The target, a bacterial type II toxin-antitoxin system RelE/ParE family toxin: MEGKVIQVILSSEAENFVRLQSLKTQQKIAYNIRKLECGVMDKELFKKLENSEIWELRTLFNGICYRLFAFWDTDKRTLVVATHGIIKKTSKIPKKEIEKAESIRKEYFNNKKIKL

The starting binder, a nanobody (VHH): QVQLVESGGGLVQPGGSLRLSCAASGFTFSDAAMTWVRQAPGKGPEWIADIDSDGNIHRDDSTKGRFTISRDNAKNTLYLQMTSLKPEDTALYYCTAGVFLGTSGLDVEMYRGPGTQVTVSS

A model of the two together, with the target as the first chain:
């Protein structure tokens, strides 16, 4: 991909969430991922959550707010890992979703330290 | 082969207007998501606006009242109408296309054109 400056990878859960959506929604989310990979860092697209190492990739389509939660890899500062997705129903992200994303992040870094 | 060619840039005085065009070929334009991006010297790319295949638009707040994205699927052309131009709008403006290659919405390829220079001065 021309102009790509970061890499985004989706966990199986994040990918499954996206694949459950309509084709047009999948296309909108995928396009937003590619914009992020090209270095588009607008807060309406990719925003850090308050008091957390978790970020959200934001997609609005047909009035529906989609969120993919993600984090930066500390060893490869140009790598973003998406943990899972939700449809945002209210003005606030449920705390359980942030806690889930943090748990996935901790497991990710723990697995990198454990090599057999 | 996918091609995107921008035109319509140039030197313009503050307060002026320009209409940028992005001529597309080599893919089904009506199915693609399209974006205008600008980049000033020494700065990162700045997203301006995008328009999906259904005509839904998302715009950056900083240019929302002055810049309008549109598409003409019959002419395979993307447009950016710029008004009330300011010196800080000086940049290389280029379009991007998200081309979906398979039956999955996740199979997207990104293309960009070489860009057209907009200079707002004196």
């Amino acid at each position: 991909m021309e102009g790509k400056v970061i890499q985004v990878i989706l966990s199986s859960e994040a990918e499954n969430f996206v694949r459950l959506q309509s084709l047009k929604t999948q296309q909108k989310i995928a396009y937003n991922i590619r914009k992020l990979e090209c270095g588009v860092m607008d807060k309406e697209l990719f925003k850090k959550l308050e008091n957390s190492e978790i970020w959200e990739l934001r997609t609005l389509f047909n009035g529906i707010c989609y969120r993919l939660f993600a984090f930066w890899d500390t060893d490869k500062r140009t790598l973003v890992v998406a943990t899972h997705g939700i449809i945002k129903k209210t003005s606030k992200i449920p705390k359980k979703e942030i806690e889930k994303a943090e748990s996935i992040r901790k497991e990710y870094f723990n697995n990198k330290k454990i090599k057999l | 082969q996918v091609q995107l060619v921008e035109s319509g840039g140039g030197l313009v005085q503050p307060g002026g207007s320009l209409r940028l065009s992005c001529a597309a070929s080599g893919f089904t334009f009506s199915d693609a998501a399209m974006t205008w991006v600008r980049q000033a010297p020494g700065k990162g790319p700045e997203w301006i606006a995008d328009i999906d295949s259904d005509g839904n638009i998302h715009r950056d707040d900083s240019t929302k009242g002055r810049f309008t994205i549109s598409r003409d699927n019959a002419k395979n052309t993307l447009y950016l109408q710029m008004t009330s131009l300011k010196p800080e709008d000086t940049a290389l403006y280029y379009c991007t296309a998200g081309v979906f290659l398979g039956t999955s919405g996740l199979d997207v390829e990104m293309y960009r054109g070489p860009g057209t220079q907009v200079t707002v001065s004196s």

The site was mostly helical. The target's Tyr31 lay among the basic side chains of Arg19, Lys24, Lys28, Arg34 and Lys35, with polar Gln26 and Gln27 and nonpolar Val18 and Ala30 on the same surface. Numbering ran sequentially along each chain, without an antibody scheme. All structures were modelled, and the effects on binding were predicted from them, not measured.

The first candidate, D31E/L101P, changed a CDR1 and a CDR3 residue, neither in steady contact with the target. It was predicted to stabilize the complex and became the best design so far. The new residues made no steady contact either, but binder Asp52 gained a salt bridge to target Lys28. An indirect effect on loop shape was one possible reason.

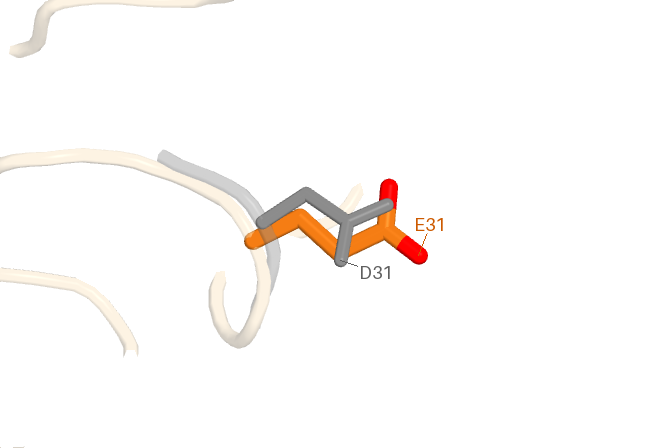
D31E, with the old side chain gray and the new one orange; target residues, blue in close-ups, were too distant to draw here. Dashes in these pictures mark polar contacts in a single prediction; the text goes by what most predictions agree on, which may be fewer bonds.

D50Y/S53N/F100Y altered CDR2's Asp50, salt-bridged to target Lys35, and Ser53, hydrogen-bonded to target Lys24, along with CDR3's Phe100, which lay against target Gln27. The prediction was a large destabilization. The binder could not be placed reliably, so no contacts explained the result, although losing an acid beside lysines was a plausible cost.

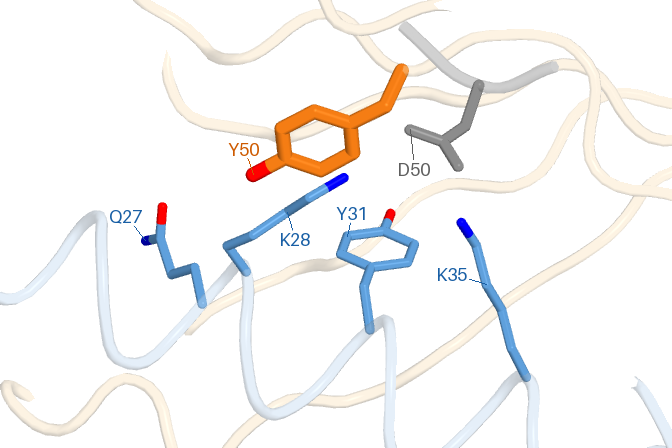
D50Y, with target Gln27, Lys28, Tyr31 and Lys35.

A33I/G98L enlarged two residues facing target Tyr31: Ala33 in CDR1 rested on it, and Gly98 in CDR3 only grazed it. This pair was predicted to stabilize the complex and was carried forward. Both new side chains packed against the tyrosine, and binder Trp47 and Asp50 gained hydrogen bonds to it. Enclosing the ring more fully probably outweighed the packing lost by binder Val108 and Met110.

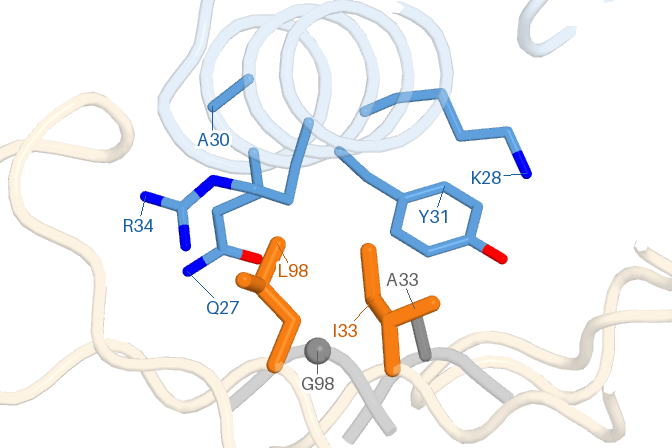
A33I/G98L, with target Tyr31 and its neighbours.

In N56D/S104D, acids replaced CDR2's Asn56, which brushed target Phe61, and CDR3's Ser104, which hydrogen-bonded to target Arg19 and Gln26. The mutations were predicted to destabilize the complex. Asp104 formed a salt bridge with Arg19, while Asp56 hardly reached target Lys28. One new ion pair may not have repaid the cost of stripping water from two charges.

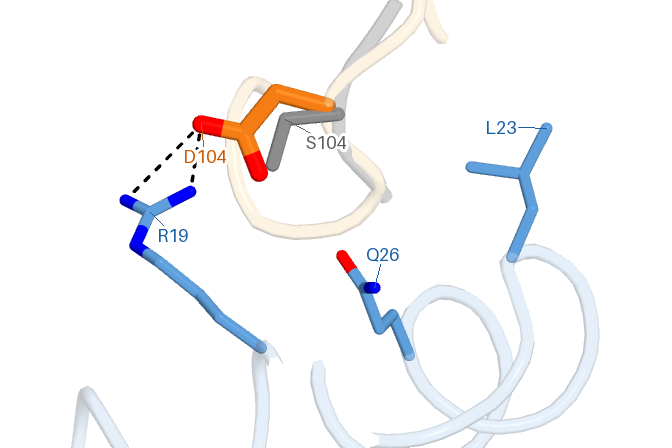
S104D, with target Arg19, Leu23 and Gln26.

D54Y/V108W put aromatic rings at CDR2's Asp54, the salt-bridge partner of target Lys24, and CDR3's Val108, which lightly touched target Ala30 and Arg34. A strong destabilization was predicted. Tyr54 lay against target Lys24 and Phe61, and Trp108 against Arg34, but this packing was probably a poor substitute for the lost salt bridge.

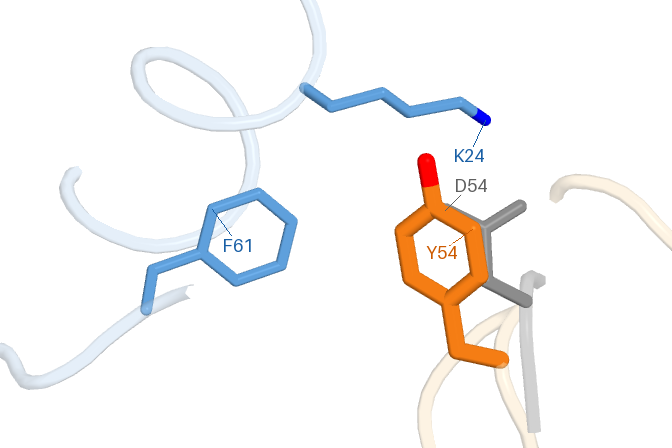
D54Y, with target Lys24 and Phe61.

Next came I33W/D50E/H58N. Ile33 and Asp50 both contacted target Tyr31, Asp50 also paired with target Lys28 and Lys35, and CDR2's His58 hydrogen-bonded to target Glu44. The candidate was predicted to destabilize the complex greatly. Glu50 kept both salt bridges, Trp33 also reached target Gln27 and Lys28, and Asn58 only skimmed Lys28. Binder Thr35 lost its hydrogen bond to Tyr31, suggesting that added bulk disturbed the fit around the ring.

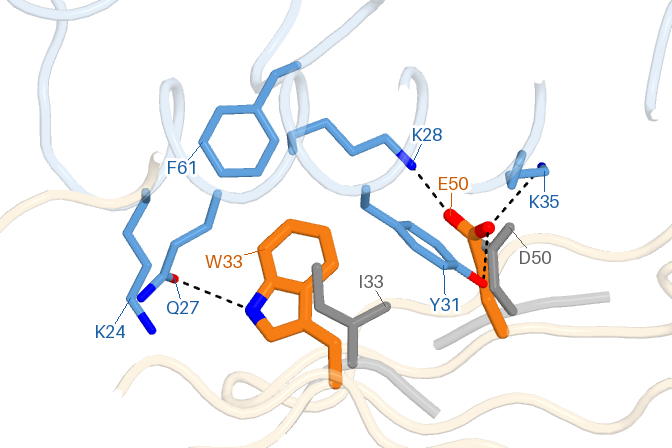
I33W/D50E, with target residues including Gln27, Lys28, Tyr31 and Lys35.

S104R/L106R changed CDR3 where Ser104 bonded to target Arg19 and Gln26, and Leu106 sat against target Val18 and Arg19. The predicted effect was strongly destabilizing. No dependable binding geometry emerged, leaving repulsion between the new arginines and Arg19 a chemical guess.

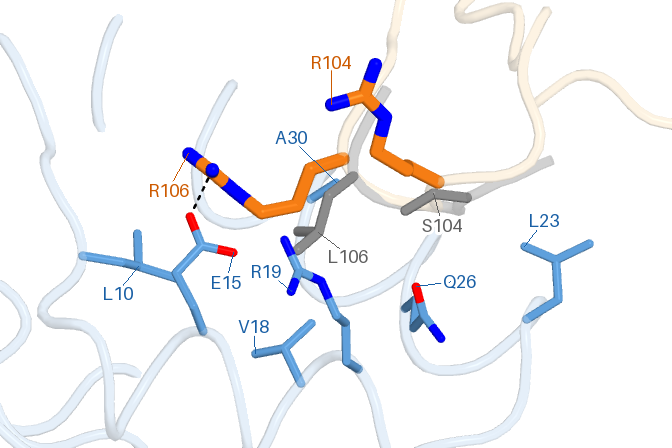
S104R/L106R, with target residues including Val18, Arg19 and Gln26.

H58D/S104D replaced His58, the hydrogen-bond partner of target Glu44, and Ser104, the partner of target Arg19 and Gln26. Together they were predicted to destabilize the complex. Asp104 again paired with Arg19, but Asp58 found no steady contact and binder Trp47 lost its bond to target Tyr31. An acid may have been unwelcome near Glu44.

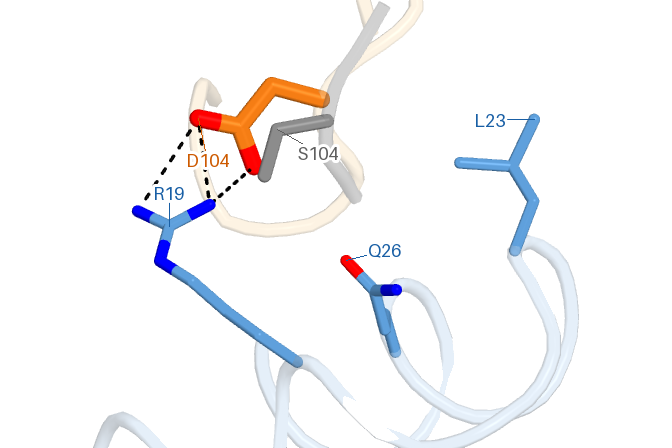
S104D beside target Arg19, Leu23 and Gln26.

D50F/H58N removed the Asp50 carboxylate that engaged target Lys28, Tyr31 and Lys35, and the His58 ring that bonded to target Glu44. Destabilization was the predicted result. Phe50 packed against Lys28 and Tyr31, and Asn58 grazed Lys28. The likely costs were the two salt bridges and the hydrogen bonds to Tyr31, including those from binder Thr35 and Trp47.

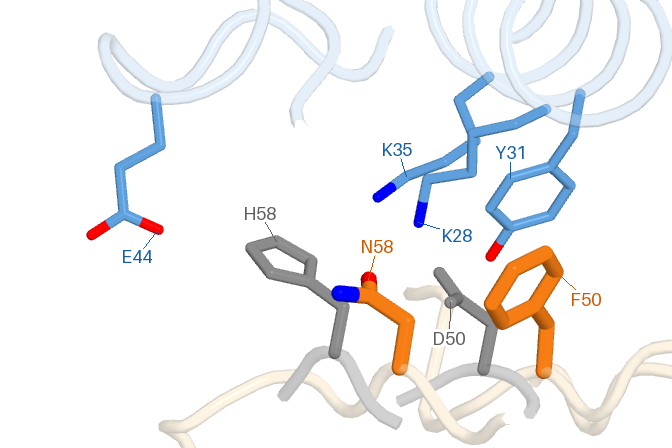
D50F/H58N, with target Lys28, Tyr31, Lys35 and Glu44.

L98K/S104D placed charges at Leu98, which rested on target Tyr31, and Ser104, which bonded to target Arg19 and Gln26. This candidate was predicted to destabilize the complex severely. Lys98 still met Tyr31 and Asp104 bridged to Arg19, but binder Ser53 and Asp54 lost their bonds to target Lys24. A lysine probably suited this basic surface poorly.

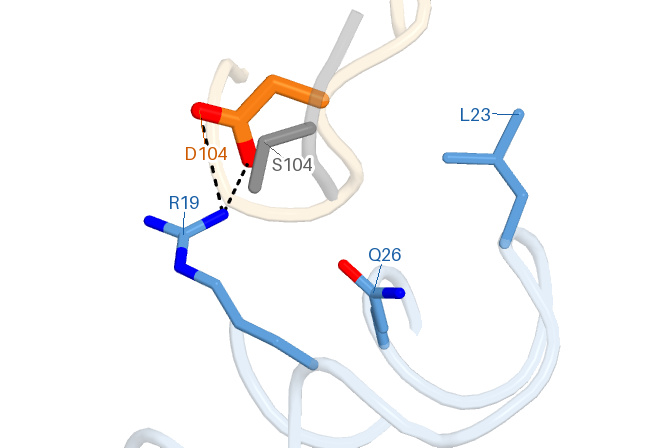
S104D, shown with target Arg19, Leu23 and Gln26.

T103V/G105A made two small changes in CDR3, where Thr103 brushed target Leu23 and the Gly105 backbone hydrogen-bonded to target Gln26. The complex was predicted to be greatly destabilized. Val103 remained peripheral, while Ala105 pressed against target Gln26 and Gln27 without the backbone bond, and binder Ser104 also lost its bond to Gln26. Even a methyl group may have hindered the loop's close approach.

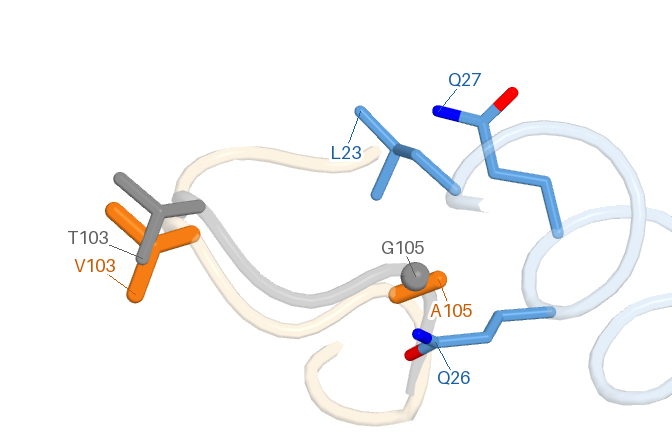
T103V/G105A, with target Leu23, Gln26 and Gln27.

H58N/L98A/S104D changed three contacts at once: His58 with target Glu44, Leu98 with target Tyr31, and Ser104 with target Arg19 and Gln26. It was predicted to stabilize the complex, and all three mutations joined the best design so far. Asn58 lightly touched target Lys28 and Lys35, Ala98 still packed against Tyr31, and Asp104 paired with Arg19. Binder Ile33 and Leu106 gained packing with target Lys28 and Ala30, respectively, and binder Val108 gained a backbone hydrogen bond to target Arg34. The smaller Ala98 may have let CDR3 settle. H58N and S104D had both appeared in losing candidates, however, and L98A was not isolated, so the credit belonged to the combination.

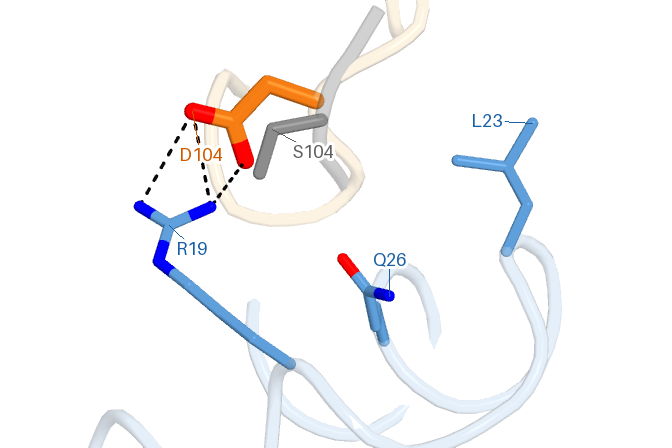
S104D, with Arg19, Leu23 and Gln26 of the target.

F100Y/M110S introduced hydroxyls in CDR3, where Phe100 leaned on target Gln27 and Met110 on target Arg34. The pair was predicted to destabilize the complex. Tyr100 kept its packing and bonded to the Gln27 backbone, while Ser110 hydrogen-bonded to Arg34. Such bonds compete with water and may not have made up for the methionine's packing.

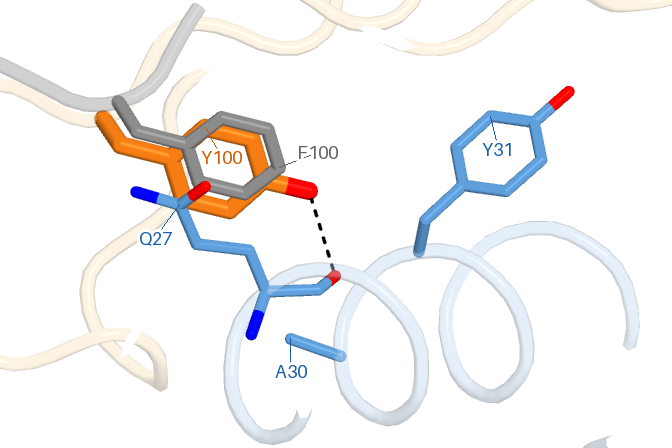
F100Y, with target Gln27, Ala30 and Tyr31.

N56D/G105Y changed Asn56, in glancing contact with target Lys28, Phe61 and Asn62, and Gly105, whose backbone bonded to target Gln26. The prediction was again destabilizing. Asp56 stayed marginal, and Tyr105 packed against Gln26 without the backbone bond. As with alanine, a side chain here seemed to cost a useful polar contact.

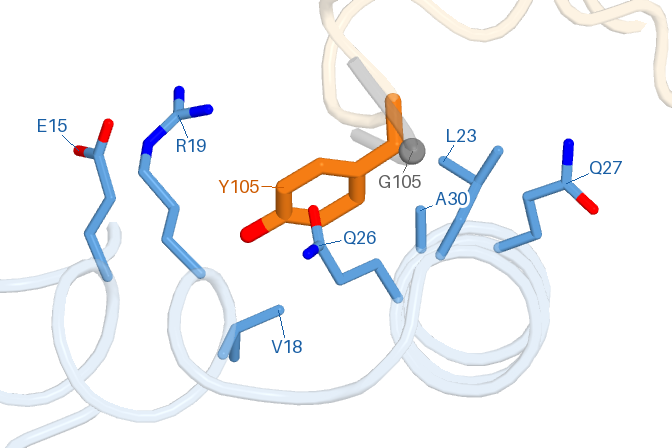
G105Y, with target Gln26 and surrounding residues.

D52K/L106I reversed the charge of CDR2's Asp52, paired with target Lys28, and reshaped Leu106, which covered target Val18, Arg19 and Ala30. It was predicted to destabilize the complex by a wide margin. The binder shifted, Lys52 merely lay against Lys28, Ile106 lost Ala30, and binder Asp54 lost its bridge to target Lys24. Replacing attraction with repulsion probably contributed.

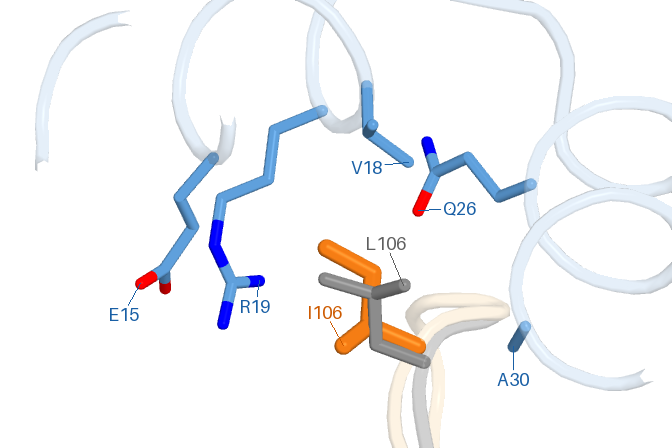
L106I, with target residues including Val18, Arg19 and Ala30.

I33A/N56D/D104T altered Ile33, packed against target Lys28 and Tyr31, the peripheral Asn56 near target Phe61, and Asp104, bridged to target Arg19. A large destabilization was predicted. Ala33 retained only Tyr31, and Asp56 and Thr104 made faint contacts. Reduced packing and the missing salt bridge likely added up.

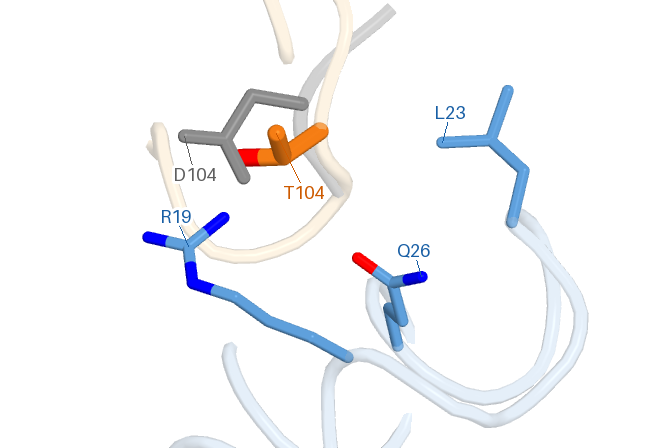
D104T, with target Arg19, Leu23 and Gln26.

D52Y/D104K replaced the acids paired with target Lys28 and Arg19, respectively. These mutations were predicted to destabilize the complex sharply. Tyr52 rested on target Lys28 and Tyr31, Lys104 sat close to the like charge of Arg19, and binder Asp54 no longer bridged to target Lys24. Losing three ion pairs while adding a repulsion was the likely cause.

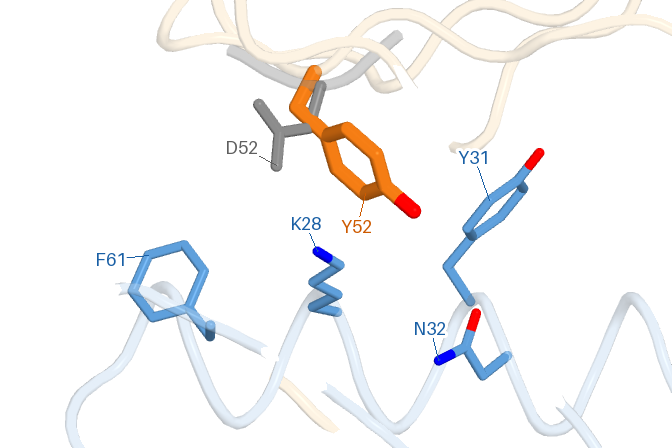
D52Y, with target Lys28, Tyr31, Asn32 and Phe61.

I33F/S53T/L106Y enlarged Ile33, on target Lys28 and Tyr31; Ser53, just touching target Lys24; and Leu106, on target Val18, Arg19 and Ala30. The candidate was predicted to destabilize the complex. Phe33 added target Gln27 and Thr53 changed little, but Tyr106 traded the leucine's partners for target Leu10. Binder Val108 also lost its backbone bond to target Arg34, suggesting a poorer CDR3 fit.

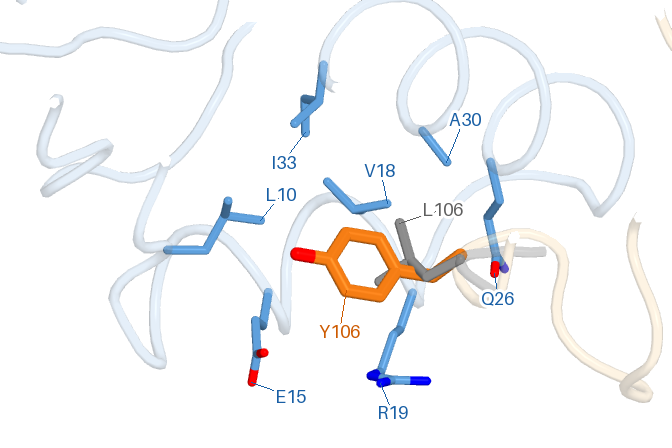
L106Y, with target residues including Leu10, Val18, Arg19 and Ala30.

The best design overall came from the twelfth candidate and carried D31E/A33I/H58N/G98A/L101P/S104D. Relative to the start, these mutations were predicted to stabilize the complex greatly, and the interface was modelled with confidence.

Its sequence: QVQLVESGGGLVQPGGSLRLSCAASGFTFSEAIMTWVRQAPGKGPEWIADIDSDGNINRDDSTKGRFTISRDNAKNTLYLQMTSLKPEDTALYYCTAAVFPGTDGLDVEMYRGPGTQVTVSS

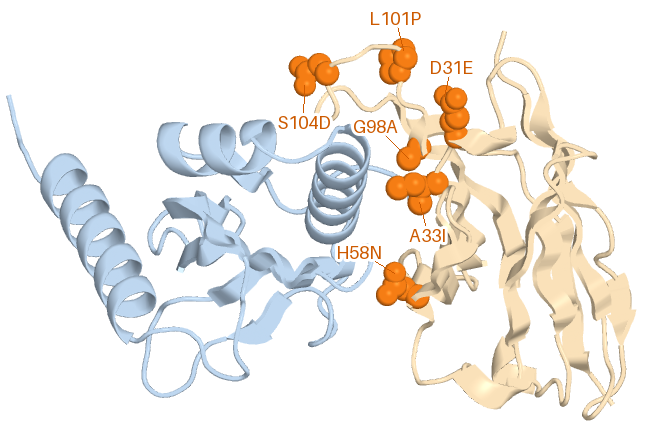
The whole final complex, with the target pale blue, the binder pale orange and side chains that differ from the start as orange spheres.

The predictions favored a binder that met this target's positive charges with acids: binder Asp50, Asp52, Asp54 and Asp104 faced target Lys35, Lys28, Lys24 and Arg19, respectively. Asp104 entered an improved design only alongside Asn58 and Ala98. Around target Tyr31, the preferred binder residues were small to medium, with Ile33 and Ala98 for packing and Thr35 and Asp50 for hydrogen bonds. In CDR3, the favored design kept Gly105 bonded to target Gln26, Leu106 on target Val18, Arg19 and Ala30, Phe100 on target Gln27, and nonpolar Val108 and Met110 against target Arg34. Because mutations came in groups, each single-position preference remained an inference. Taken together, the predictions argued against adding lysine or arginine at this interface, trading salt bridges for aromatic packing, giving binder position 105 a side chain, or placing large rings at binder positions 33 and 106.